# Minibinder variants against 6-carboxy-5,6,7,8-tetrahydropterin synthase

The target is 6-carboxy-5,6,7,8-tetrahydropterin synthase.

Target sequence: MYAVEVRDHIMIAHSFKGAVFGPAQALHGATFVIDAAIMADTLDANAVVVDIGRAHEVLKGVLEPLNYKNLDTIPELAGKNTTTEFLTRHVYDRLAEAARDGKLGREGRDLKAIRVTISESHLARAWYEAPLWPGA

Starting binder sequence: GRVIKFDELGKTAYYEAKSDYITAAVFAAQDPKTGNWVVFLEIYTRSGDYMYKKLKEVKTRKQALKVIRYYFDEVDRIVQ

Modelled complex:
Amino acid sequence: MYAVEVRDHIMIAHSFKGAVFGPAQALHGATFVIDAAIMADTLDANAVVVDIGRAHEVLKGVLEPLNYKNLDTIPELAGKNTTTEFLTRHVYDRLAEAARDGKLGREGRDLKAIRVTISESHLARAWYEAPLWPGA
Amino acid sequence: GRVIKFDELGKTAYYEAKSDYITAAVFAAQDPKTGNWVVFLEIYTRSGDYMYKKLKEVKTRKQALKVIRYYFDEVDRIVQ
Repeated sequence: MYAVEVRDHIMIAHSFKGAVFGPAQALHGATFVIDAAIMADTLDANAVVVDIGRAHEVLKGVLEPLNYKNLDTIPELAGKNTTTEFLTRHVYDRLAEAARDGKLGREGRDLKAIRVTISESHLARAWYEAPLWPGA
Repeated sequence: GRVIKFDELGKTAYYEAKSDYITAAVFAAQDPKTGNWVVFLEIYTRSGDYMYKKLKEVKTRKQALKVIRYYFDEVDRIVQ
């Protein structure tokens, strides 16, 4: 299986609910590095998985609503602990929708899966990976 | 001059500088629990290194903007 991966980042503030989170229960900042891998069994006629420029544009558009925000104030995220793990799925869902809709510049049915990896520090990262067409 | 940007609700404000290697920003957000404004320094490098640091907590948006302006030169210097 082939993959092409693009990288971007966001700068945010958020807080967590729950005594287990200790100091992270107060509003704090985070810089997240996001890696999005787009996967296919085949290359297209140009010998690519997808156009890297288009993939960067789509990733940027998915991340822009989060960048320089307090995530606690975003209605669709309100009341949720926006952990690194949680955010991988949030970003995946929006990239997967774009991919299925052909927004990456290739027919969505020609793509197999996406993995979103988010790094909180150089010591730890989380990822979510799923097929674009489950059960097919 | 250097320009402070805001979100649509006026609940965050930031100043960002970029070079080929580094993005740095001083970023303020209002804490809904306290009403205070917390100001952070946040950095990202082309190699994928990154950090954040709480700089100050202040009571008003006006005070947070003064903190952002105080850090203008440091943010610009970090990206050089």

All structures and binding outcomes described here are computed predictions, not measurements.

## A29L

The first swap enlarges A29, a residue of binder strand 2 that grazes target A13, L27 and N70. Predicted affinity is far lower, so the starting design remains the template for further swaps. Leucine presses against target A13, K69 and N70, while binder F27 loses A13 and K69 and binder T12 loses K69. The added bulk probably crowds these neighbors off the target.

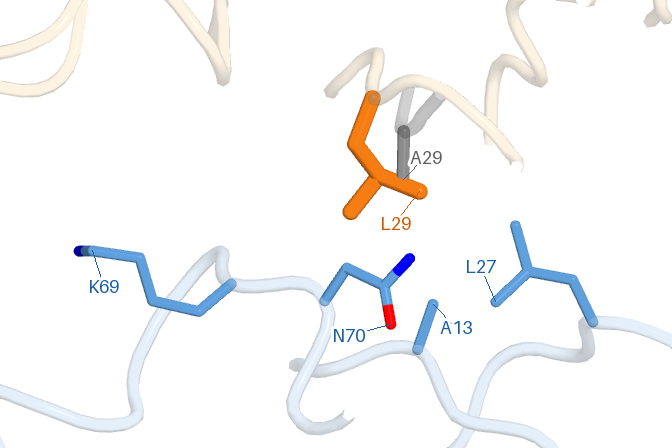
A29L, with the old side chain in gray, the new one in orange, and target A13, L27, K69 and N70 in blue. Only one of the repeated predictions is pictured each time, with dashes for its possible hydrogen bonds; the text counts only contacts that most of the models share.

## Y50T

Binder Y50, on strand 4, lies against target T31, V33 and S119 to S121 and hydrogen-bonds to the backbone from S119 to H122. With threonine here, predicted affinity is higher, and this variant becomes the template. T50 touches only target T31, which also gains a hydrogen bond from binder E42. Despite making fewer contacts, the smaller residue may let the sheet settle more comfortably.

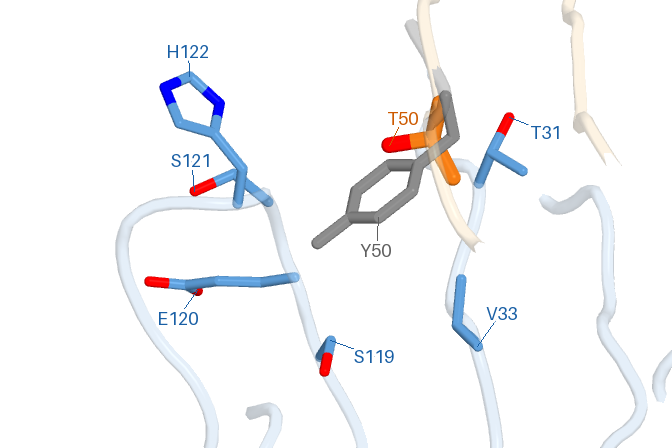
Y50T beside target T31, V33 and S119 to H122.

## E8D and Q30L

This variant changes binder loop residue E8, which has no stable target contact, and Q30 on strand 2, whose backbone hydrogen-bonds to target N70. Predicted affinity is about the same, and neither swap is kept. D8 reaches target K69 and hydrogen-bonds to T73, without evident benefit. L30 preserves the backbone bond, which needs no particular side chain.

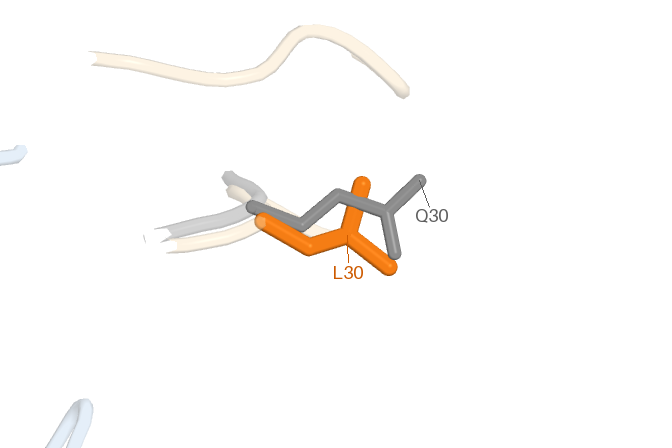
The Q30L swap in the binder.

## F40W

On binder strand 3, tryptophan replaces F40, which rests on target H28 and G29. The swap is computed to be neutral and is set aside. The larger ring adds target A13 and L27, but binder V38 loses L27 and binder E42 loses its bond to target I12. Gains and losses may cancel.

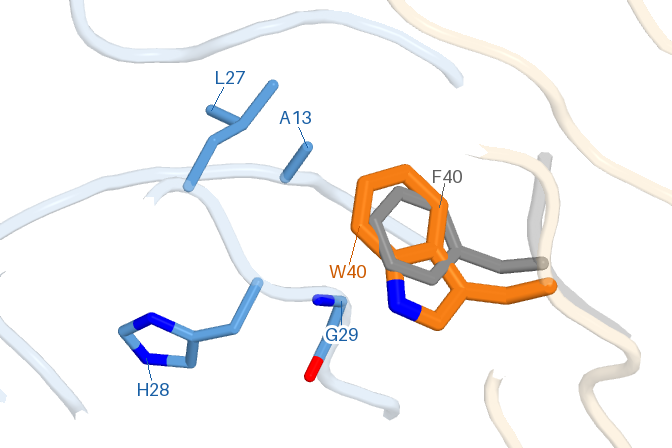
F40W with target A13, L27, H28 and G29.

## Y14T and A25L

Binder Y14 on strand 1 and A25 on strand 2 both contact target Y68. Swapping them together is computed to be unfavorable, and the template stands. Both new residues still meet Y68, and L25 adds target M11, while binder E42 loses its bond to the target I12 backbone. The sheet may shift, although this variant alone cannot show which swap is responsible.

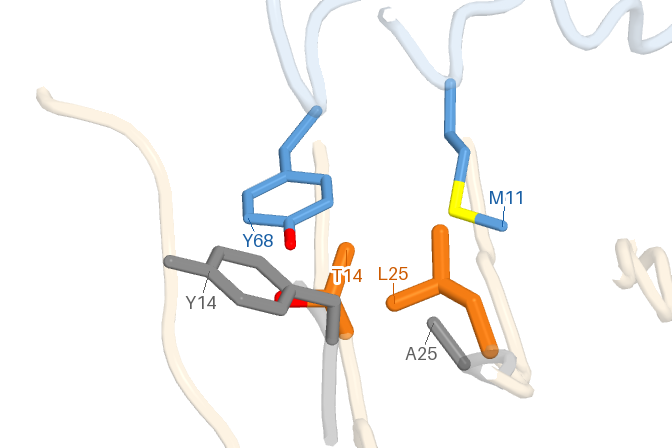
Y14T and A25L near target M11 and Y68.

## F27Q

Glutamine replaces binder F27, whose ring extends from strand 2 to target I12, A13, Y68 and K69. Predicted affinity changes little, so F27 stays. Q27 retains Y68 and hydrogen-bonds to the target M11 backbone. New polar contacts elsewhere, including a salt bridge from binder D7 to target K69, may offset the lost packing.

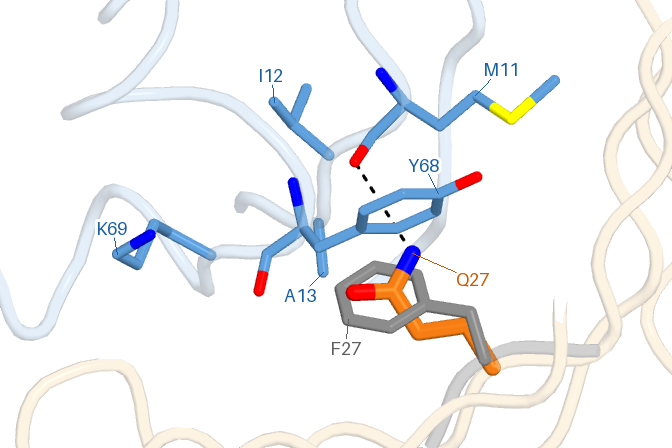
F27Q among target M11, I12, A13, Y68 and K69.

## E42H and I43W

On binder strand 3, E42 contacts target M11 and hydrogen-bonds to T31 and the I12 backbone, while I43 only skims M11 and T31. The double swap leaves predicted affinity level and is dropped. H42 keeps M11 and the T31 bond, trading the I12 bond for contact with target G29 and A30. W43 remains marginal to the interface.

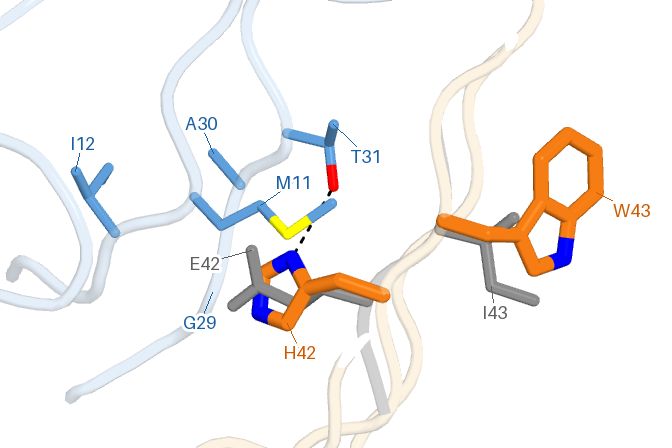
E42H and I43W with target M11, I12 and G29 to T31.

## P32T

Binder P32 sits in a loop, in faint contact with target N70. Its swap to threonine is computed to be favorable and enters the template. T32 only brushes target N70, D72 and T73, but binder T12 now also rests against N70. Direct contacts explain little here; removing proline's backbone constraint may help nearby residues fit.

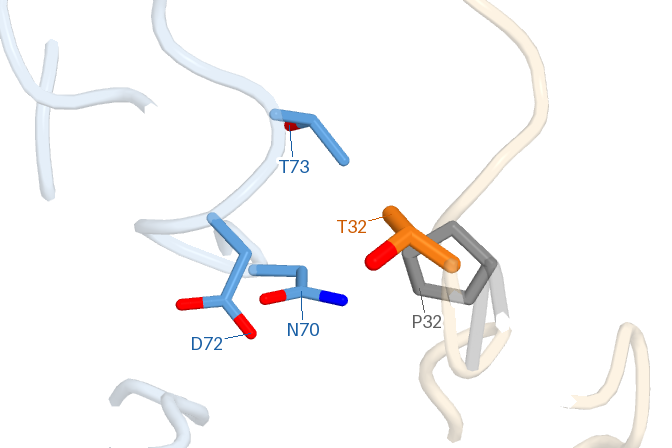
P32T near target N70, D72 and T73.

## E16F

E16, on binder strand 1, both touches and hydrogen-bonds to target Y68. Phenylalanine gives similar predicted affinity and is not adopted. Its ring still meets Y68, perhaps compensating for the missing hydrogen bond.

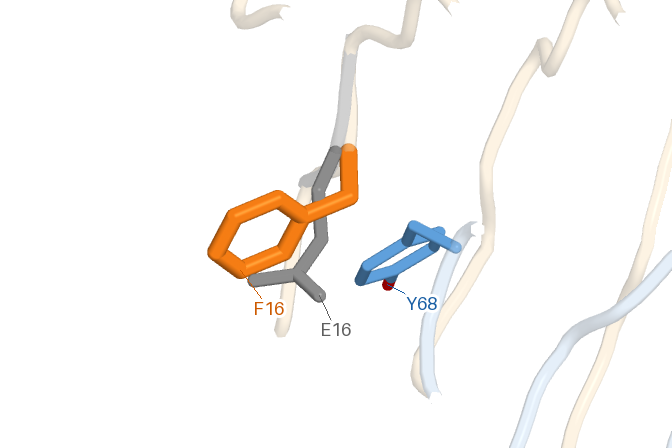
E16F beside target Y68.

## K11R and D31A

Binder loop residue K11 lightly contacts target T73, and D31 on strand 2 leans on target L27. The pair of swaps is computed to be neutral, leaving the template unchanged. R11 and A31 make the same contacts, suggesting that the L27 contact does not need a carboxylate.

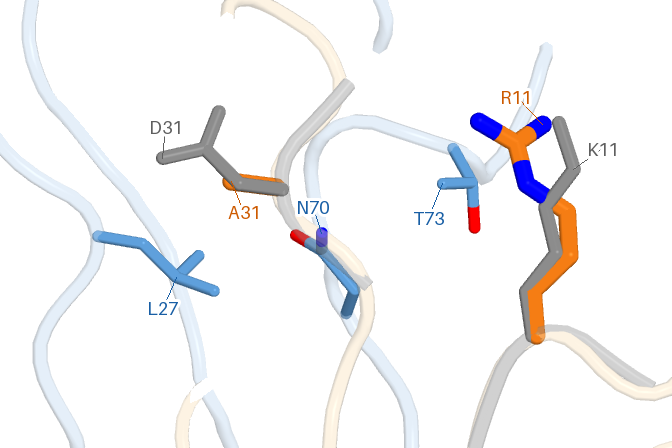
K11R and D31A with target L27, N70 and T73.

## V38I

This swap lengthens V38, which meets target L27 from binder strand 3. Predicted affinity holds steady, and valine is retained. Isoleucine touches the same leucine, so either branched hydrophobic residue appears adequate.

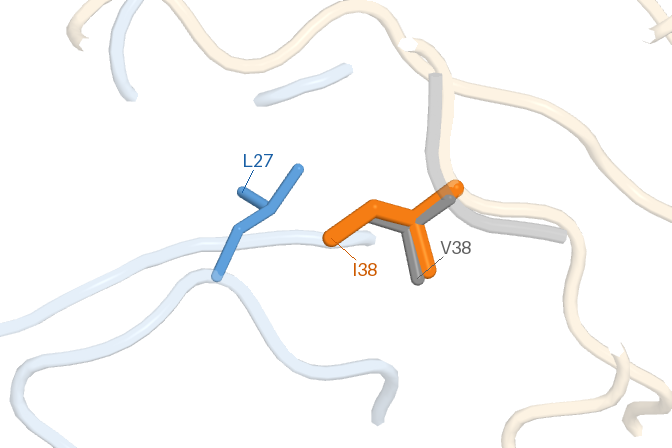
V38I beside target L27.

## T12F and A29Y

Binder T12, on strand 1, hydrogen-bonds to the target Y68 backbone and fits against Y68, K69 and N70; binder A29 grazes target A13, L27 and N70. Making both aromatic is computed to be strongly unfavorable, and the variant is discarded.

F12 loses the hydrogen bond and most of its contact. Y29 occupies target I12, A13, K69 and N70, while binder F27 loses the first three. The resemblance to A29L suggests crowding at position 29, though T12F may also contribute.

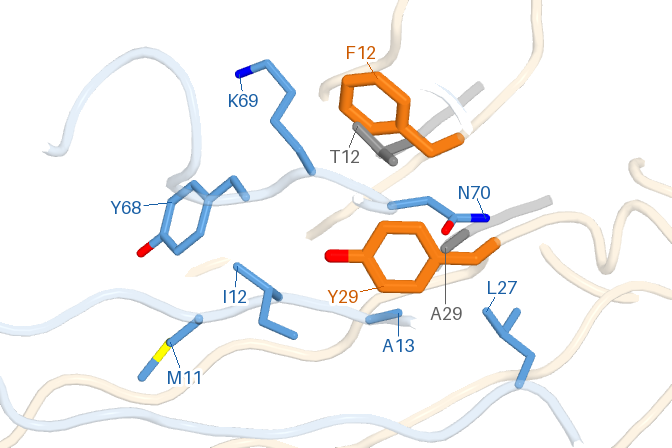
T12F and A29Y with target residues including I12, A13 and Y68 to N70.

## Y14T

Binder Y14, which contacts target Y68, now changes on its own. Predicted affinity is essentially unchanged, and tyrosine stays. Threonine maintains the Y68 contact. This points to A25L, alone or in combination, as the likelier source of the earlier pair's loss, although the template has since gained P32T.

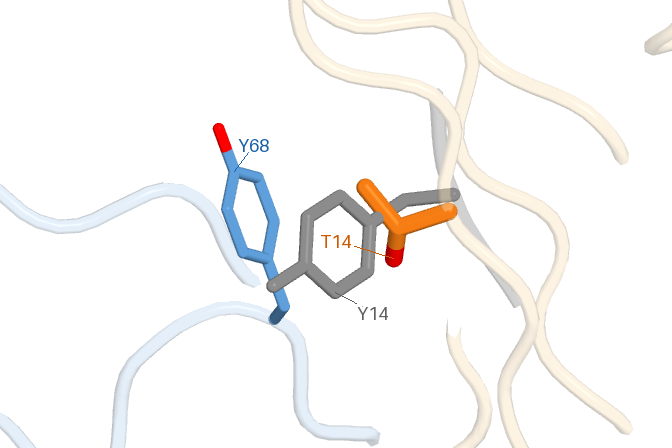
Y14T beside target Y68.

## E42N and Y52V

Two binder residues shrink: E42, which touches target M11 and bonds to I12 and T31, and Y52, which lies over target G29 from strand 4. Predicted affinity is higher, and both swaps join the template.

N42 keeps M11 and the T31 bond, and its backbone partner switches from target I12 to A30. V52 covers target G29 and A30. A short neutral amide and a compact hydrophobic group may fit this target strand more closely, but their contributions cannot be separated.

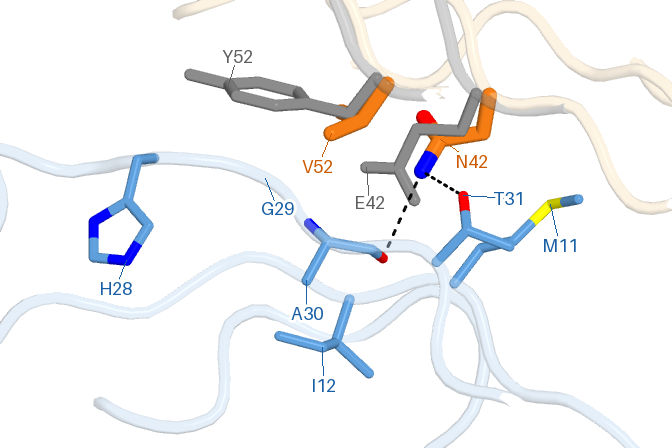
E42N and Y52V with target M11, I12 and H28 to T31.

## L9F

Binder loop residue L9 makes only glancing contact with target T73. A swap to phenylalanine is computed to be neutral and is left out. F9 reaches target P75, and binder K11 settles against T73, but these peripheral contacts seem to add little.

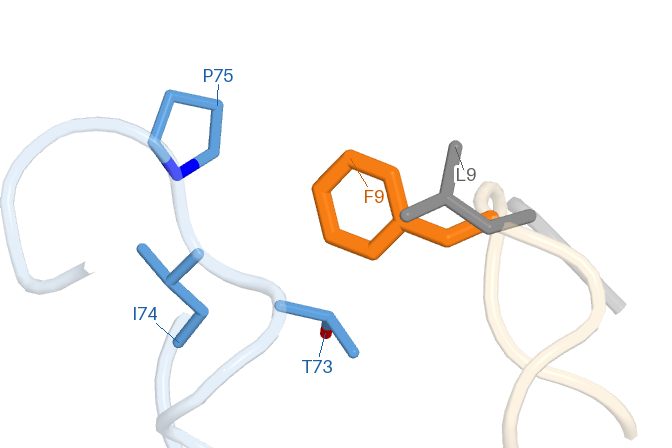
L9F near target T73, I74 and P75.

## R46A

Alanine replaces R46, a binder loop residue just within reach of target R7. Predicted affinity hardly moves, and the template keeps arginine. The contact stays marginal, suggesting that any repulsion between the two arginines is minor.

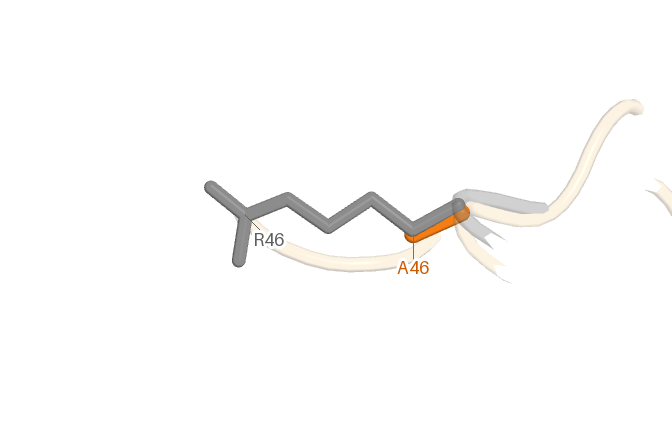
The R46A swap in the binder.

## K11R

Binder K11, at the edge of target T73, is swapped alone. The variant matches the template in predicted affinity and is not carried forward. Arginine engages T73 more fully, but keeps the same charge at an apparently tolerant position.

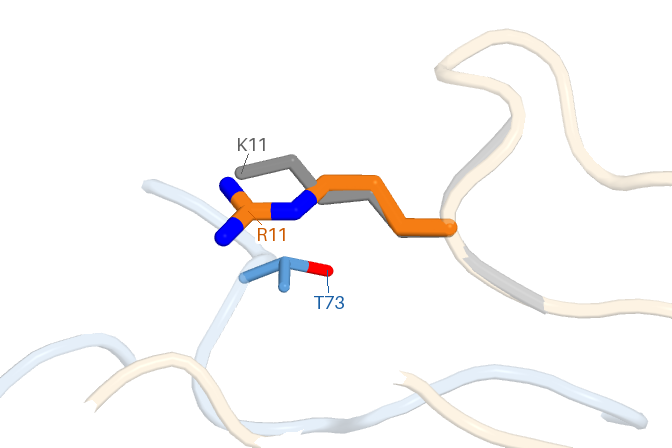
K11R beside target T73.

## T23I

On binder strand 2, T23 sits loosely near target H9, M11 and Y68. Isoleucine makes no appreciable difference to predicted affinity, so threonine remains. The contacts are still slight, which probably leaves little of the added hydrophobic surface buried.

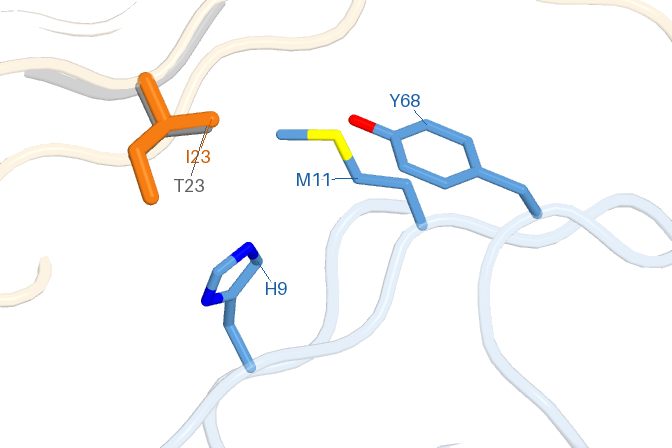
T23I with target H9, M11 and Y68.

## Y50T, P32T, E42N and Y52V together

The best design in the series carries these four swaps. Its predicted affinity is far higher than that of the start, and its interface is modelled with confidence.

Final binder sequence: GRVIKFDELGKTAYYEAKSDYITAAVFAAQDTKTGNWVVFLNIYTRSGDTMVKKLKEVKTRKQALKVIRYYFDEVDRIVQ

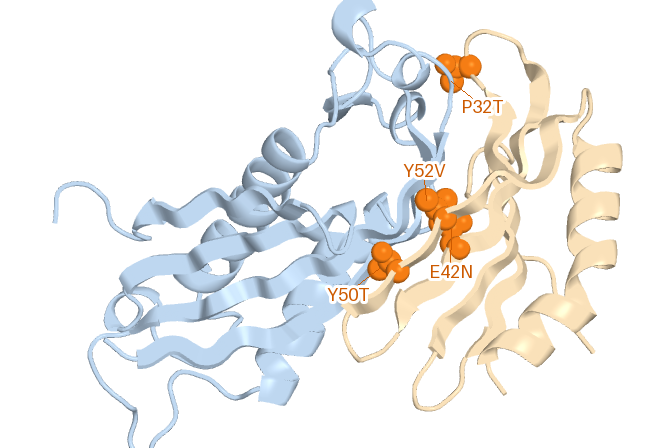
The final complex, with the target in pale blue, the binder in pale orange and the changed side chains as orange spheres.

The predictions favor a binder sheet with compact side chains facing target G29 to T31. Threonine suits position 50 better than tyrosine, next to the backbone bond from binder M51 to target T31. A hydrogen-bonding asparagine at 42 and a valine at 52 are favored as a pair, and threonine is preferred to proline at loop position 32.

Around target Y68 to N70, the modelled interface rests on a small hydrogen-bonding T12, the ring of F27 and the Q30 backbone, with binder Y14, E16 and A25 also meeting Y68. Hydrophobic binder residues at 38 and 40 cover target L27 to G29, and binder Y44, never varied, covers target H9 and V33. Several of these positions accept alternatives without predicted gain: threonine at 14, phenylalanine at 16, glutamine at 27, isoleucine at 38 and tryptophan at 40.

The predictions most clearly disfavor bulk at binder position 29, where alanine appears to leave room for F27. Larger residues at 12 and 25 also warrant caution, though that evidence comes from paired swaps. Extra loop contacts near target T73 and P75 bring no computed advantage on their own.